Designing a minibinder against a gammaproteobacterial metal-binding protein

The binder covers a surface of this metal-binding protein that runs from a greasy helix near the N-terminus across a patchwork of polar strands, loops and a second helix.

The target: MLSKRGQIRLLHCFFALLLAGAQVFPSLHAETQPVYEPLTVYKSPTCGCCTKWVEHAEAAGFKTEIQHMKNLDNVKRRYQINPRHQACHTTVSSSGYVFEGHIPAKFIQRFLQEKPSSARGLIVPGMPTGSPGMEYGNQFSPYQIMMIMEDGSYRLYSSVTQQQEQY

The starting binder, with three helices in 83 residues: DDDSESEEAFLEYLRQMMYEFQKMYEELDEDEKQYVIQQYEKFFNNYDPDEEEDFYEFLKYFNYFLNRMINLIRDILRRREQQ

The predicted pose of the binder on its target:
Amino acid sequence: MLSKRGQIRLLHCFFALLLAGAQVFPSLHAETQPVYEPLTVYKSPTCGCCTKWVEHAEAAGFKTEIQHMKNLDNVKRRYQINPRHQACHTTVSSSGYVFEGHIPAKFIQRFLQEKPSSARGLIVPGMPTGSPGMEYGNQFSPYQIMMIMEDGSYRLYSSVTQQQEQY
Amino acid sequence: DDDSESEEAFLEYLRQMMYEFQKMYEELDEDEKQYVIQQYEKFFNNYDPDEEEDFYEFLKYFNYFLNRMINLIRDILRRREQQ
């Protein structure tokens, strides 16, 4: 178990070695690249709509690792999610992007292929009715998917005006 | 299925990402390297591990951080190609 101070020091040491150009680990594999792309989903254990969103993402082909958290505030601060735009769950890709809320999987797939310049991820604030995981019959509230920029600003990524657009 | 297989796959991925970072970082000129170091310090100042986490969780956060740095370098190289 590492203390908070120990974790900070270890992070510094790893990064310093990377900057020095030293090989941190010798390569033993030929030219086969390892496949590792699960999404880490932080949610409360009792969040039903979060669980349904996870099912949506998995149906679209994502592998997920679920991290049940009592206190999501720490996660949202760690990944710099604006308090005014938070949702019920926070998803982090292995490739260093954050996906906040009930974002349709197709937009996450598109974003990860594009890797837009200066972007940190996508966000759908709140829990819009009819978004993935929030489906209640034919009820649907149009919503916007915003791109989170590295400078902290937000840009429109896409608008979802009809429920069928998100599948 | 097996948690140890997933951990081995993650560790292999982390190793490759460390190597990719080093190769990309070496392609930068001195001003660009300084910019990357400055962004690392900014990202690091936002790192606040509030809970006791096991070493695997630390490595997952390190991987996130590393990939943010890779993404930053990719942006730099992209801008060069568009010039």

All structures and binding outcomes here are computed, and none comes from an experiment. Each round edits the best design so far and is compared with it.

If F62Y in the binder's third helix were the only difference, would predicted binding stay the same? No, it would decrease. F62 rests against target L11 and F14, whereas tyrosine meets target F15 and the binder shifts. The added hydroxyl probably suits this greasy patch poorly.

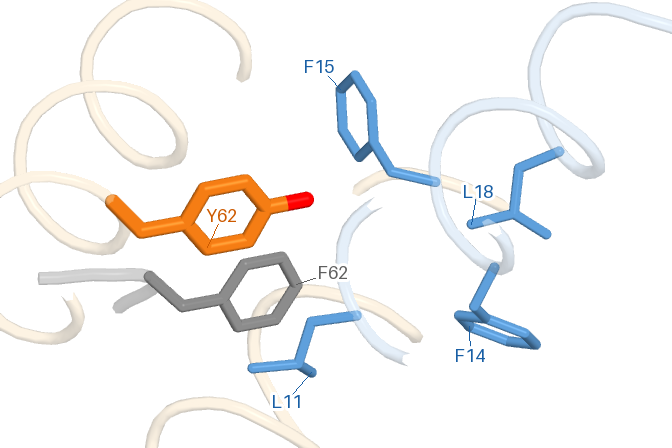
F62Y near target L11, F14, F15 and L18, with the old side chain gray, the new one orange and target residues blue. Dashes in these pictures mark polar contacts in a single prediction; the text goes by what most predictions agree on, which may be fewer bonds.

Is R68Q, also in the third helix, predicted to strengthen or weaken binding? To weaken it greatly. Although close to the target's like-charged R120, the arginine hydrogen-bonds to target Q80 and forms a salt bridge with E150. Neutral, shorter glutamine only grazes target G96 and R120, suggesting that charge and reach matter here.

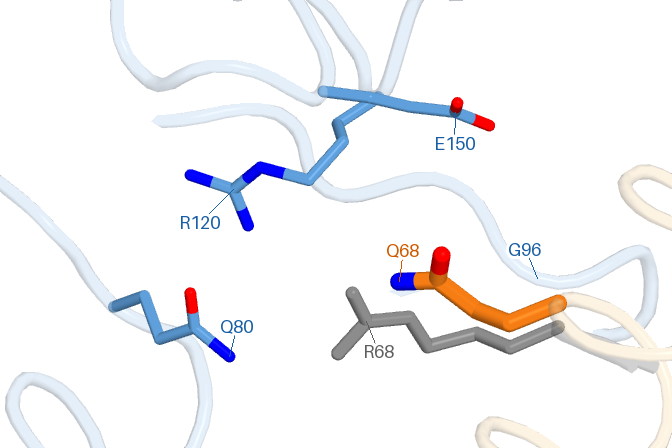
R68Q near target Q80, G96, R120 and E150.

Should F10Y, in the first helix, be expected to bind worse? Yes, worse. Phenylalanine leans on target Y36, while tyrosine contacts target S94 and hydrogen-bonds to the backbone of P38. Binder E12 and Y13 lose contacts too, so the new bond may cost the helix its fit.

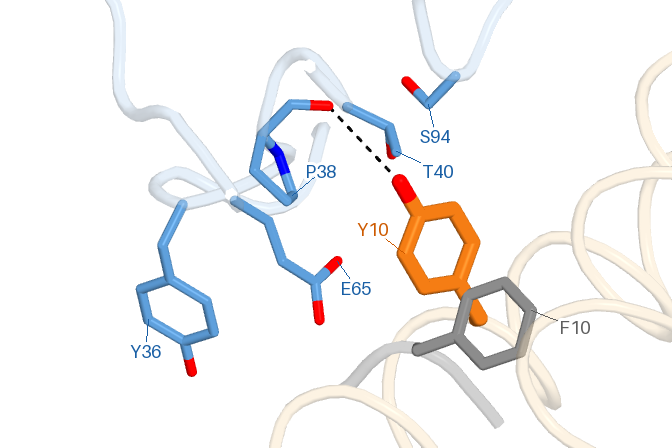
F10Y near target Y36, P38, T40, E65 and S94.

Does Y25D/Y61L raise, lower or preserve predicted binding? It lowers it sharply, and the binder can no longer be placed reliably. Y25, in the first helix, had covered target L19, and Y61, in the third, had lain against target R78 and Y79. Both rings disappear together, so neither edit can be blamed alone.

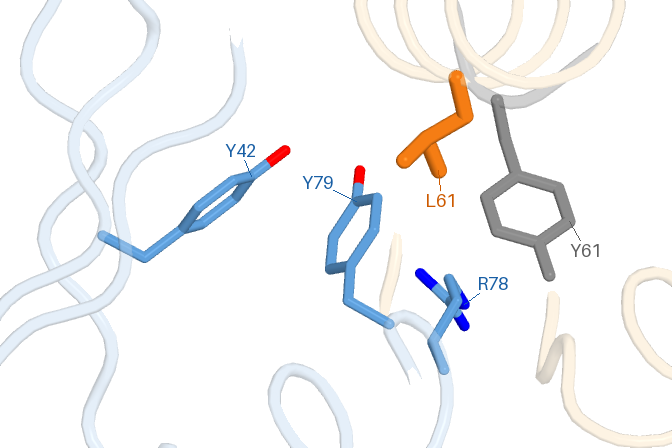
Y61L near target Y42, R78 and Y79.

What is the expected effect of Y64I in the third helix? Much weaker binding, again with no trustworthy arrangement of the complex. The tyrosine spans target Y79, V92, G96 and V98. Isoleucine is shorter and branches near the backbone, so it probably cannot fill the space of that broad ring.

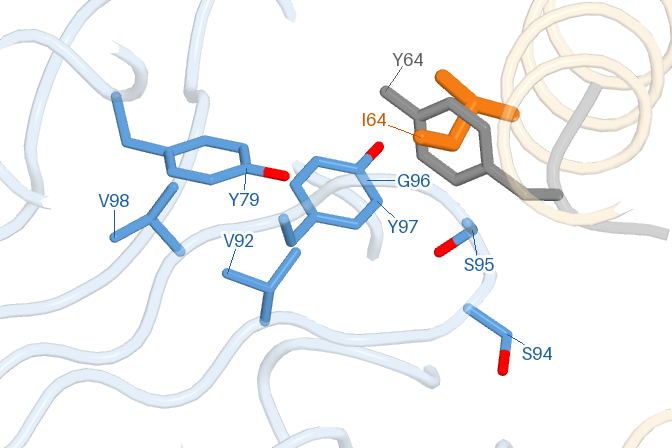
Y64I near target Y79, V92 and S94 through V98.

Should we expect F55L to leave binding intact or change it? Leave it about intact. This residue, early in the third helix, trades contact with target L10 for a faint brush with L2, while binder D48 gains a salt bridge to target R77. The ring seems dispensable, but the starting design stays.

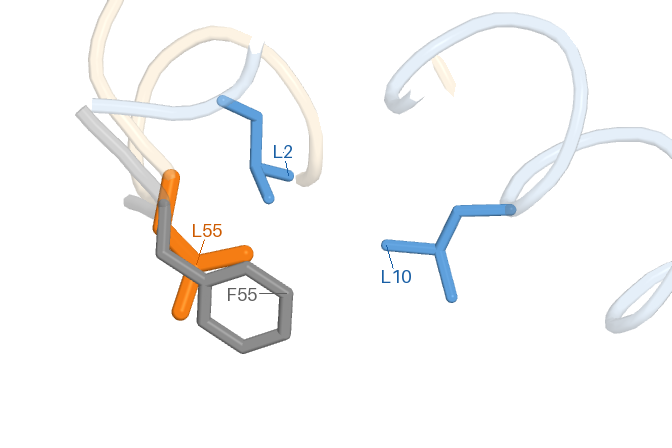
F55L near target L2 and L10.

With Y13N/R68Q as the only difference, would predicted binding hold steady? No, it would fall. In the first helix, asparagine keeps the tyrosine's hydrogen bond to the backbone of target S94 but gives up its packing against Y36 and S94. Binder Q68 again lacks the salt bridge, though it now bonds to the backbone of target G96. Why the pair costs less than R68Q alone is unclear.

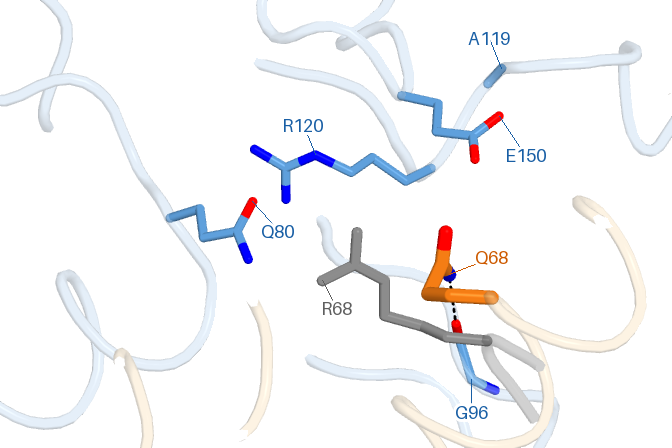
R68Q near target Q80, G96, A119, R120 and E150.

Is R68D predicted to strengthen or weaken binding? To weaken it severely, leaving the binder's position uncertain. Aspartate is short and puts a negative charge where arginine paired with target E150. Together with the glutamine results, this suggests that the site favors a long, positive side chain.

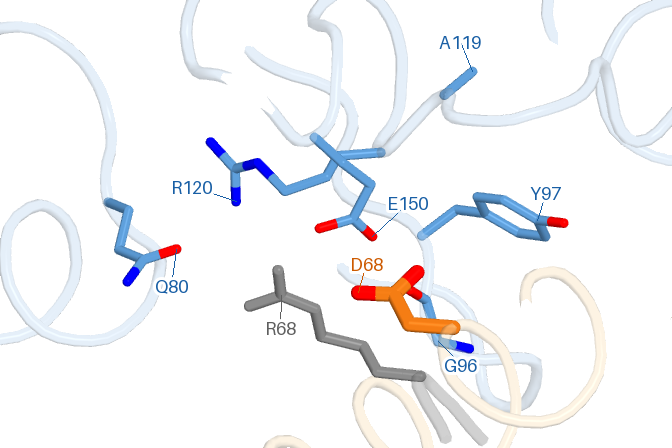
R68D, with the variant laid onto the earlier design's pose, near target Q80, G96, Y97, A119, R120 and E150.

Would F10L/M18F, both in the first helix, be expected to bind worse? Yes. Binder L10 lets go of target Y36 and finds no lasting partner, and F18 meets target L19 where methionine touched L18 and V24. The binder shifts, and the two edits' effects cannot be separated.

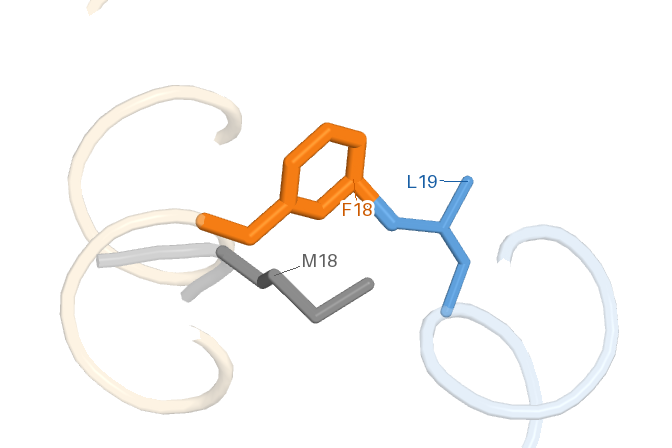
M18F near target L19, with the old binder laid onto the new pose.

Does R74K, late in the third helix, raise, lower or preserve predicted binding? It lowers it. Arginine only skims target K115, and lysine makes no consistent contact, which explains little. The loss may be indirect, since nearby binder N71 drops its hydrogen bonds to target S95 and Y97.

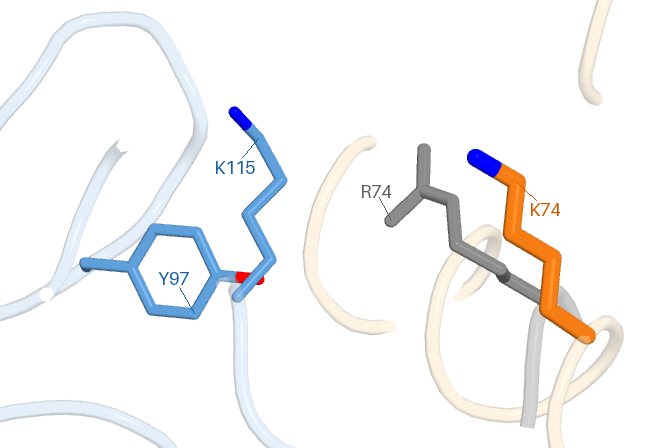
R74K near target Y97 and K115.

What effect should F58L, in the third helix, have in the model? It enhances binding. Phenylalanine contacts target L10, L11 and F14, whereas leucine settles against Q7, I8 and L11. Binder Y47 now reaches target R78, and binder D50 and E53 reach target M69. The smaller hydrophobic side chain may let this end seat better. F58L is carried forward into the best design so far.

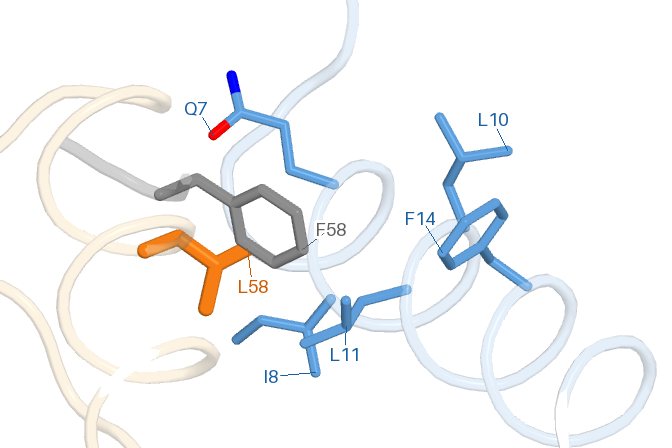
F58L near target Q7, I8, L10, L11 and F14.

Is Y13K expected to leave binding intact or change it? Leave it roughly intact. Lysine still lies against target S94 but loses the tyrosine's backbone hydrogen bond there and its contact with Y36. New bonds from binder N67 to the backbone of target S95 and G96 may compensate. The edit is not kept.

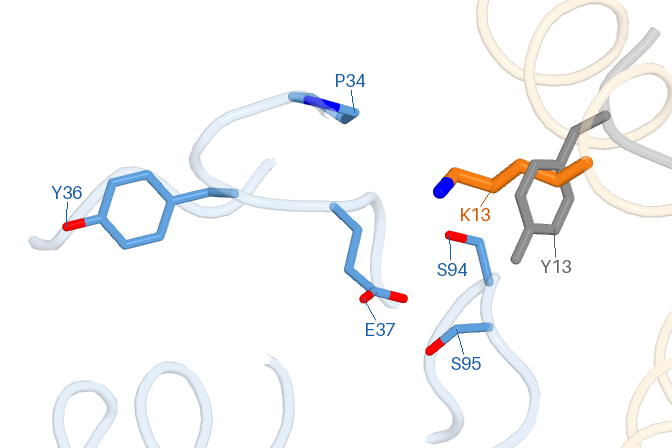
Y13K near target P34, Y36, E37, S94 and S95.

If F21Y in the first helix were the only change, would predicted binding remain the same? No, it would drop steeply. Phenylalanine nestles among target F15, L18 and L19, and tyrosine retains only L18. As at binder position 62, a hydroxyl seems unwelcome against the greasy helix, probably because burying it is costly.

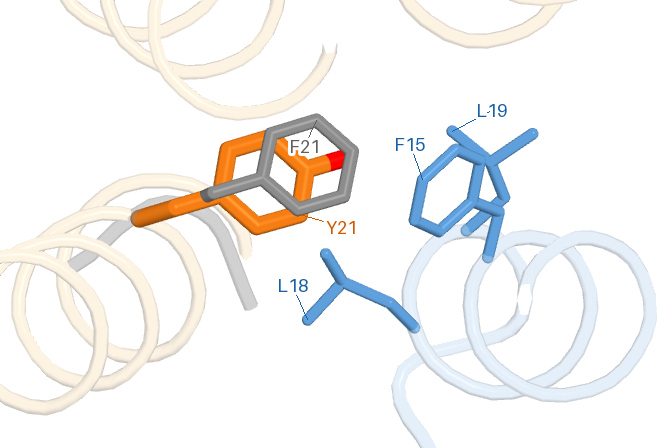
F21Y near target F15, L18 and L19.

Is Y13Q predicted to strengthen or weaken binding? To weaken it. Glutamine hydrogen-bonds to target S94 but loses the ring's packing against Y36 and S94. Since lysine was tolerated, a ring is not essential. Packing against target S94 may be what counts, though the contacts do not settle it.

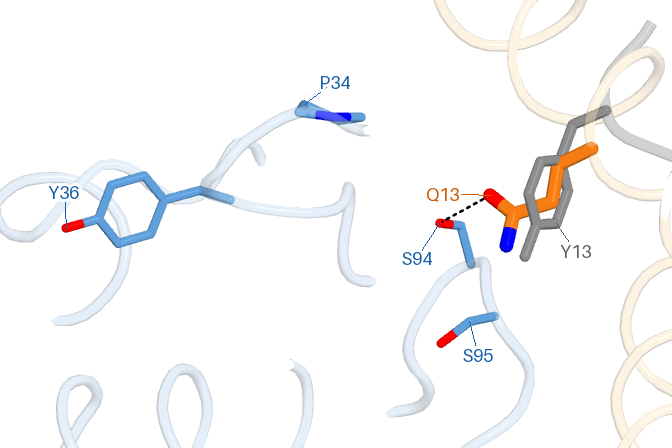
Y13Q near target P34, Y36, S94 and S95.

Should N71W, in the third helix, bind worse according to the model? Yes, worse. By this stage asparagine makes only glancing contact with target S95 and Y97. Tryptophan bonds to target S118 and presses against it and E150, but binder A9, F10 and Y13 all leave target Y36. Its bulk may disturb the wider fit.

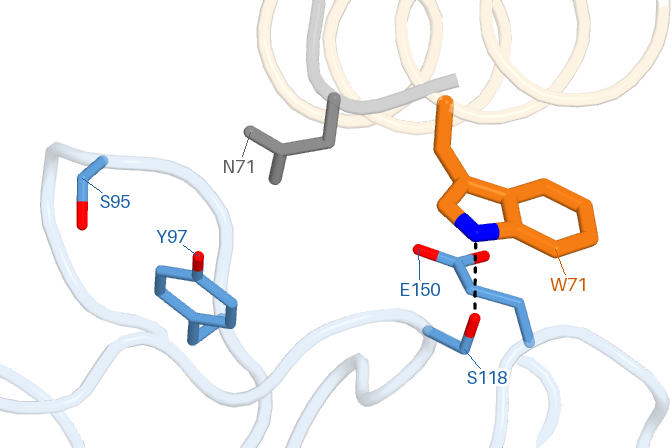
N71W near target S95, Y97, S118 and E150.

Does D50E/N67R raise, lower or preserve predicted binding? It raises it. In the loop before the third helix, glutamate keeps aspartate's contact with target M69 and hydrogen bond to N74, and adds packing against N74. In the helix, asparagine bonded to the backbone of target S94 and touched S95; arginine bonds to the backbone of S95 and extends along G96 and Y97. Longer reach may help at either site, but neither edit is tested alone. Both are carried forward, alongside F58L.

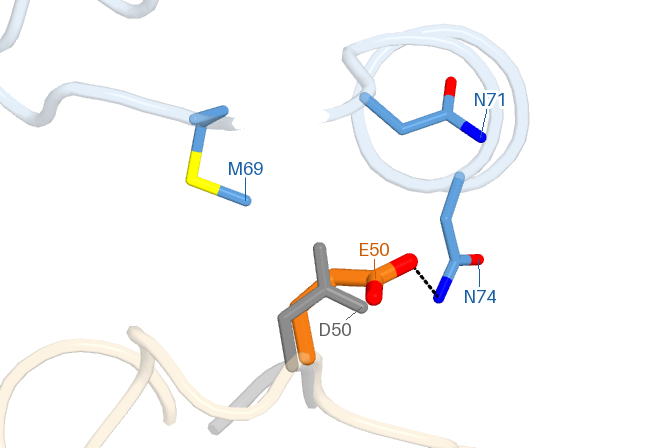
D50E near target M69, N71 and N74.

What is the expected effect of E50R in that loop? Diminished binding. Arginine still touches target N74 but loses glutamate's hydrogen bond to it and the contact with M69. Aspartate also made those contacts, so an acidic side chain seems better suited here, perhaps helped by the nearby target R78.

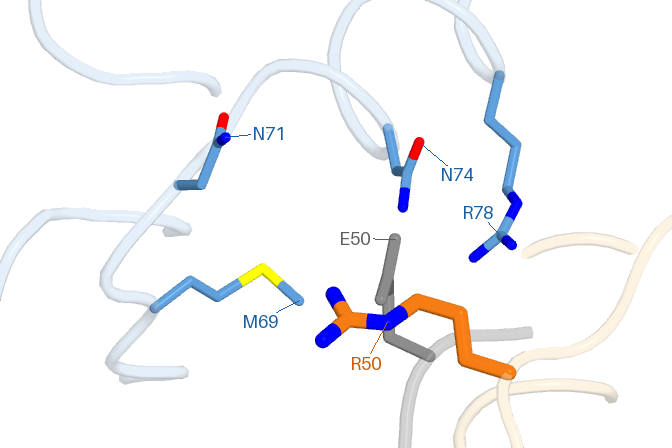
E50R near target M69, N71, N74 and R78.

The best design overall is D50E/F58L/N67R, with a confidently modelled interface and much better predicted binding than the start: DDDSESEEAFLEYLRQMMYEFQKMYEELDEDEKQYVIQQYEKFFNNYDPEEEEDFYELLKYFNYFLRRMINLIRDILRRREQQ

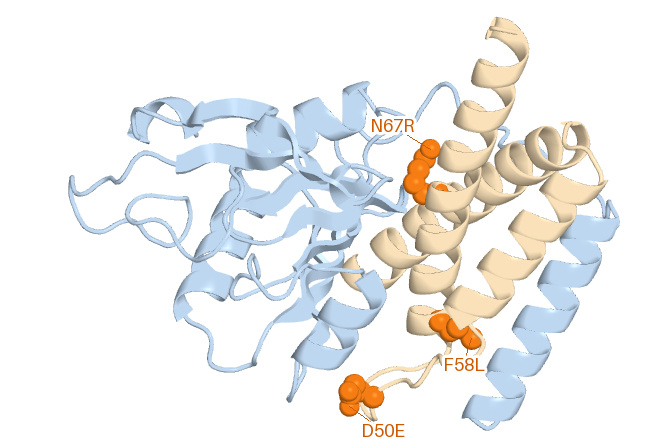
The final complex, with the target pale blue, the binder pale orange and side chains that differ from the start shown as orange spheres.

Against the target's greasy helix, from I8 to L19, the predictions favor hydrocarbon side chains: phenylalanine at binder positions 21 and 62, without an added hydroxyl, and leucine rather than phenylalanine at 58. Binder position 55 accepts either leucine or phenylalanine.

Across the more polar surface, they favor tyrosine at binder position 64 beside target Y79, arginine at 68 facing target E150, and an acidic residue at 50 by target M69 and N74. Glutamate at binder position 50 and arginine at 67 are supported only as a pair. Elsewhere on the binder, they favor keeping F10 and R74, with tyrosine or lysine at 13. They argue against removing binder Y25 and Y61 together, shortening and neutralizing or reversing the charge at 68, and placing bulky tryptophan at 71, even though it makes new contacts.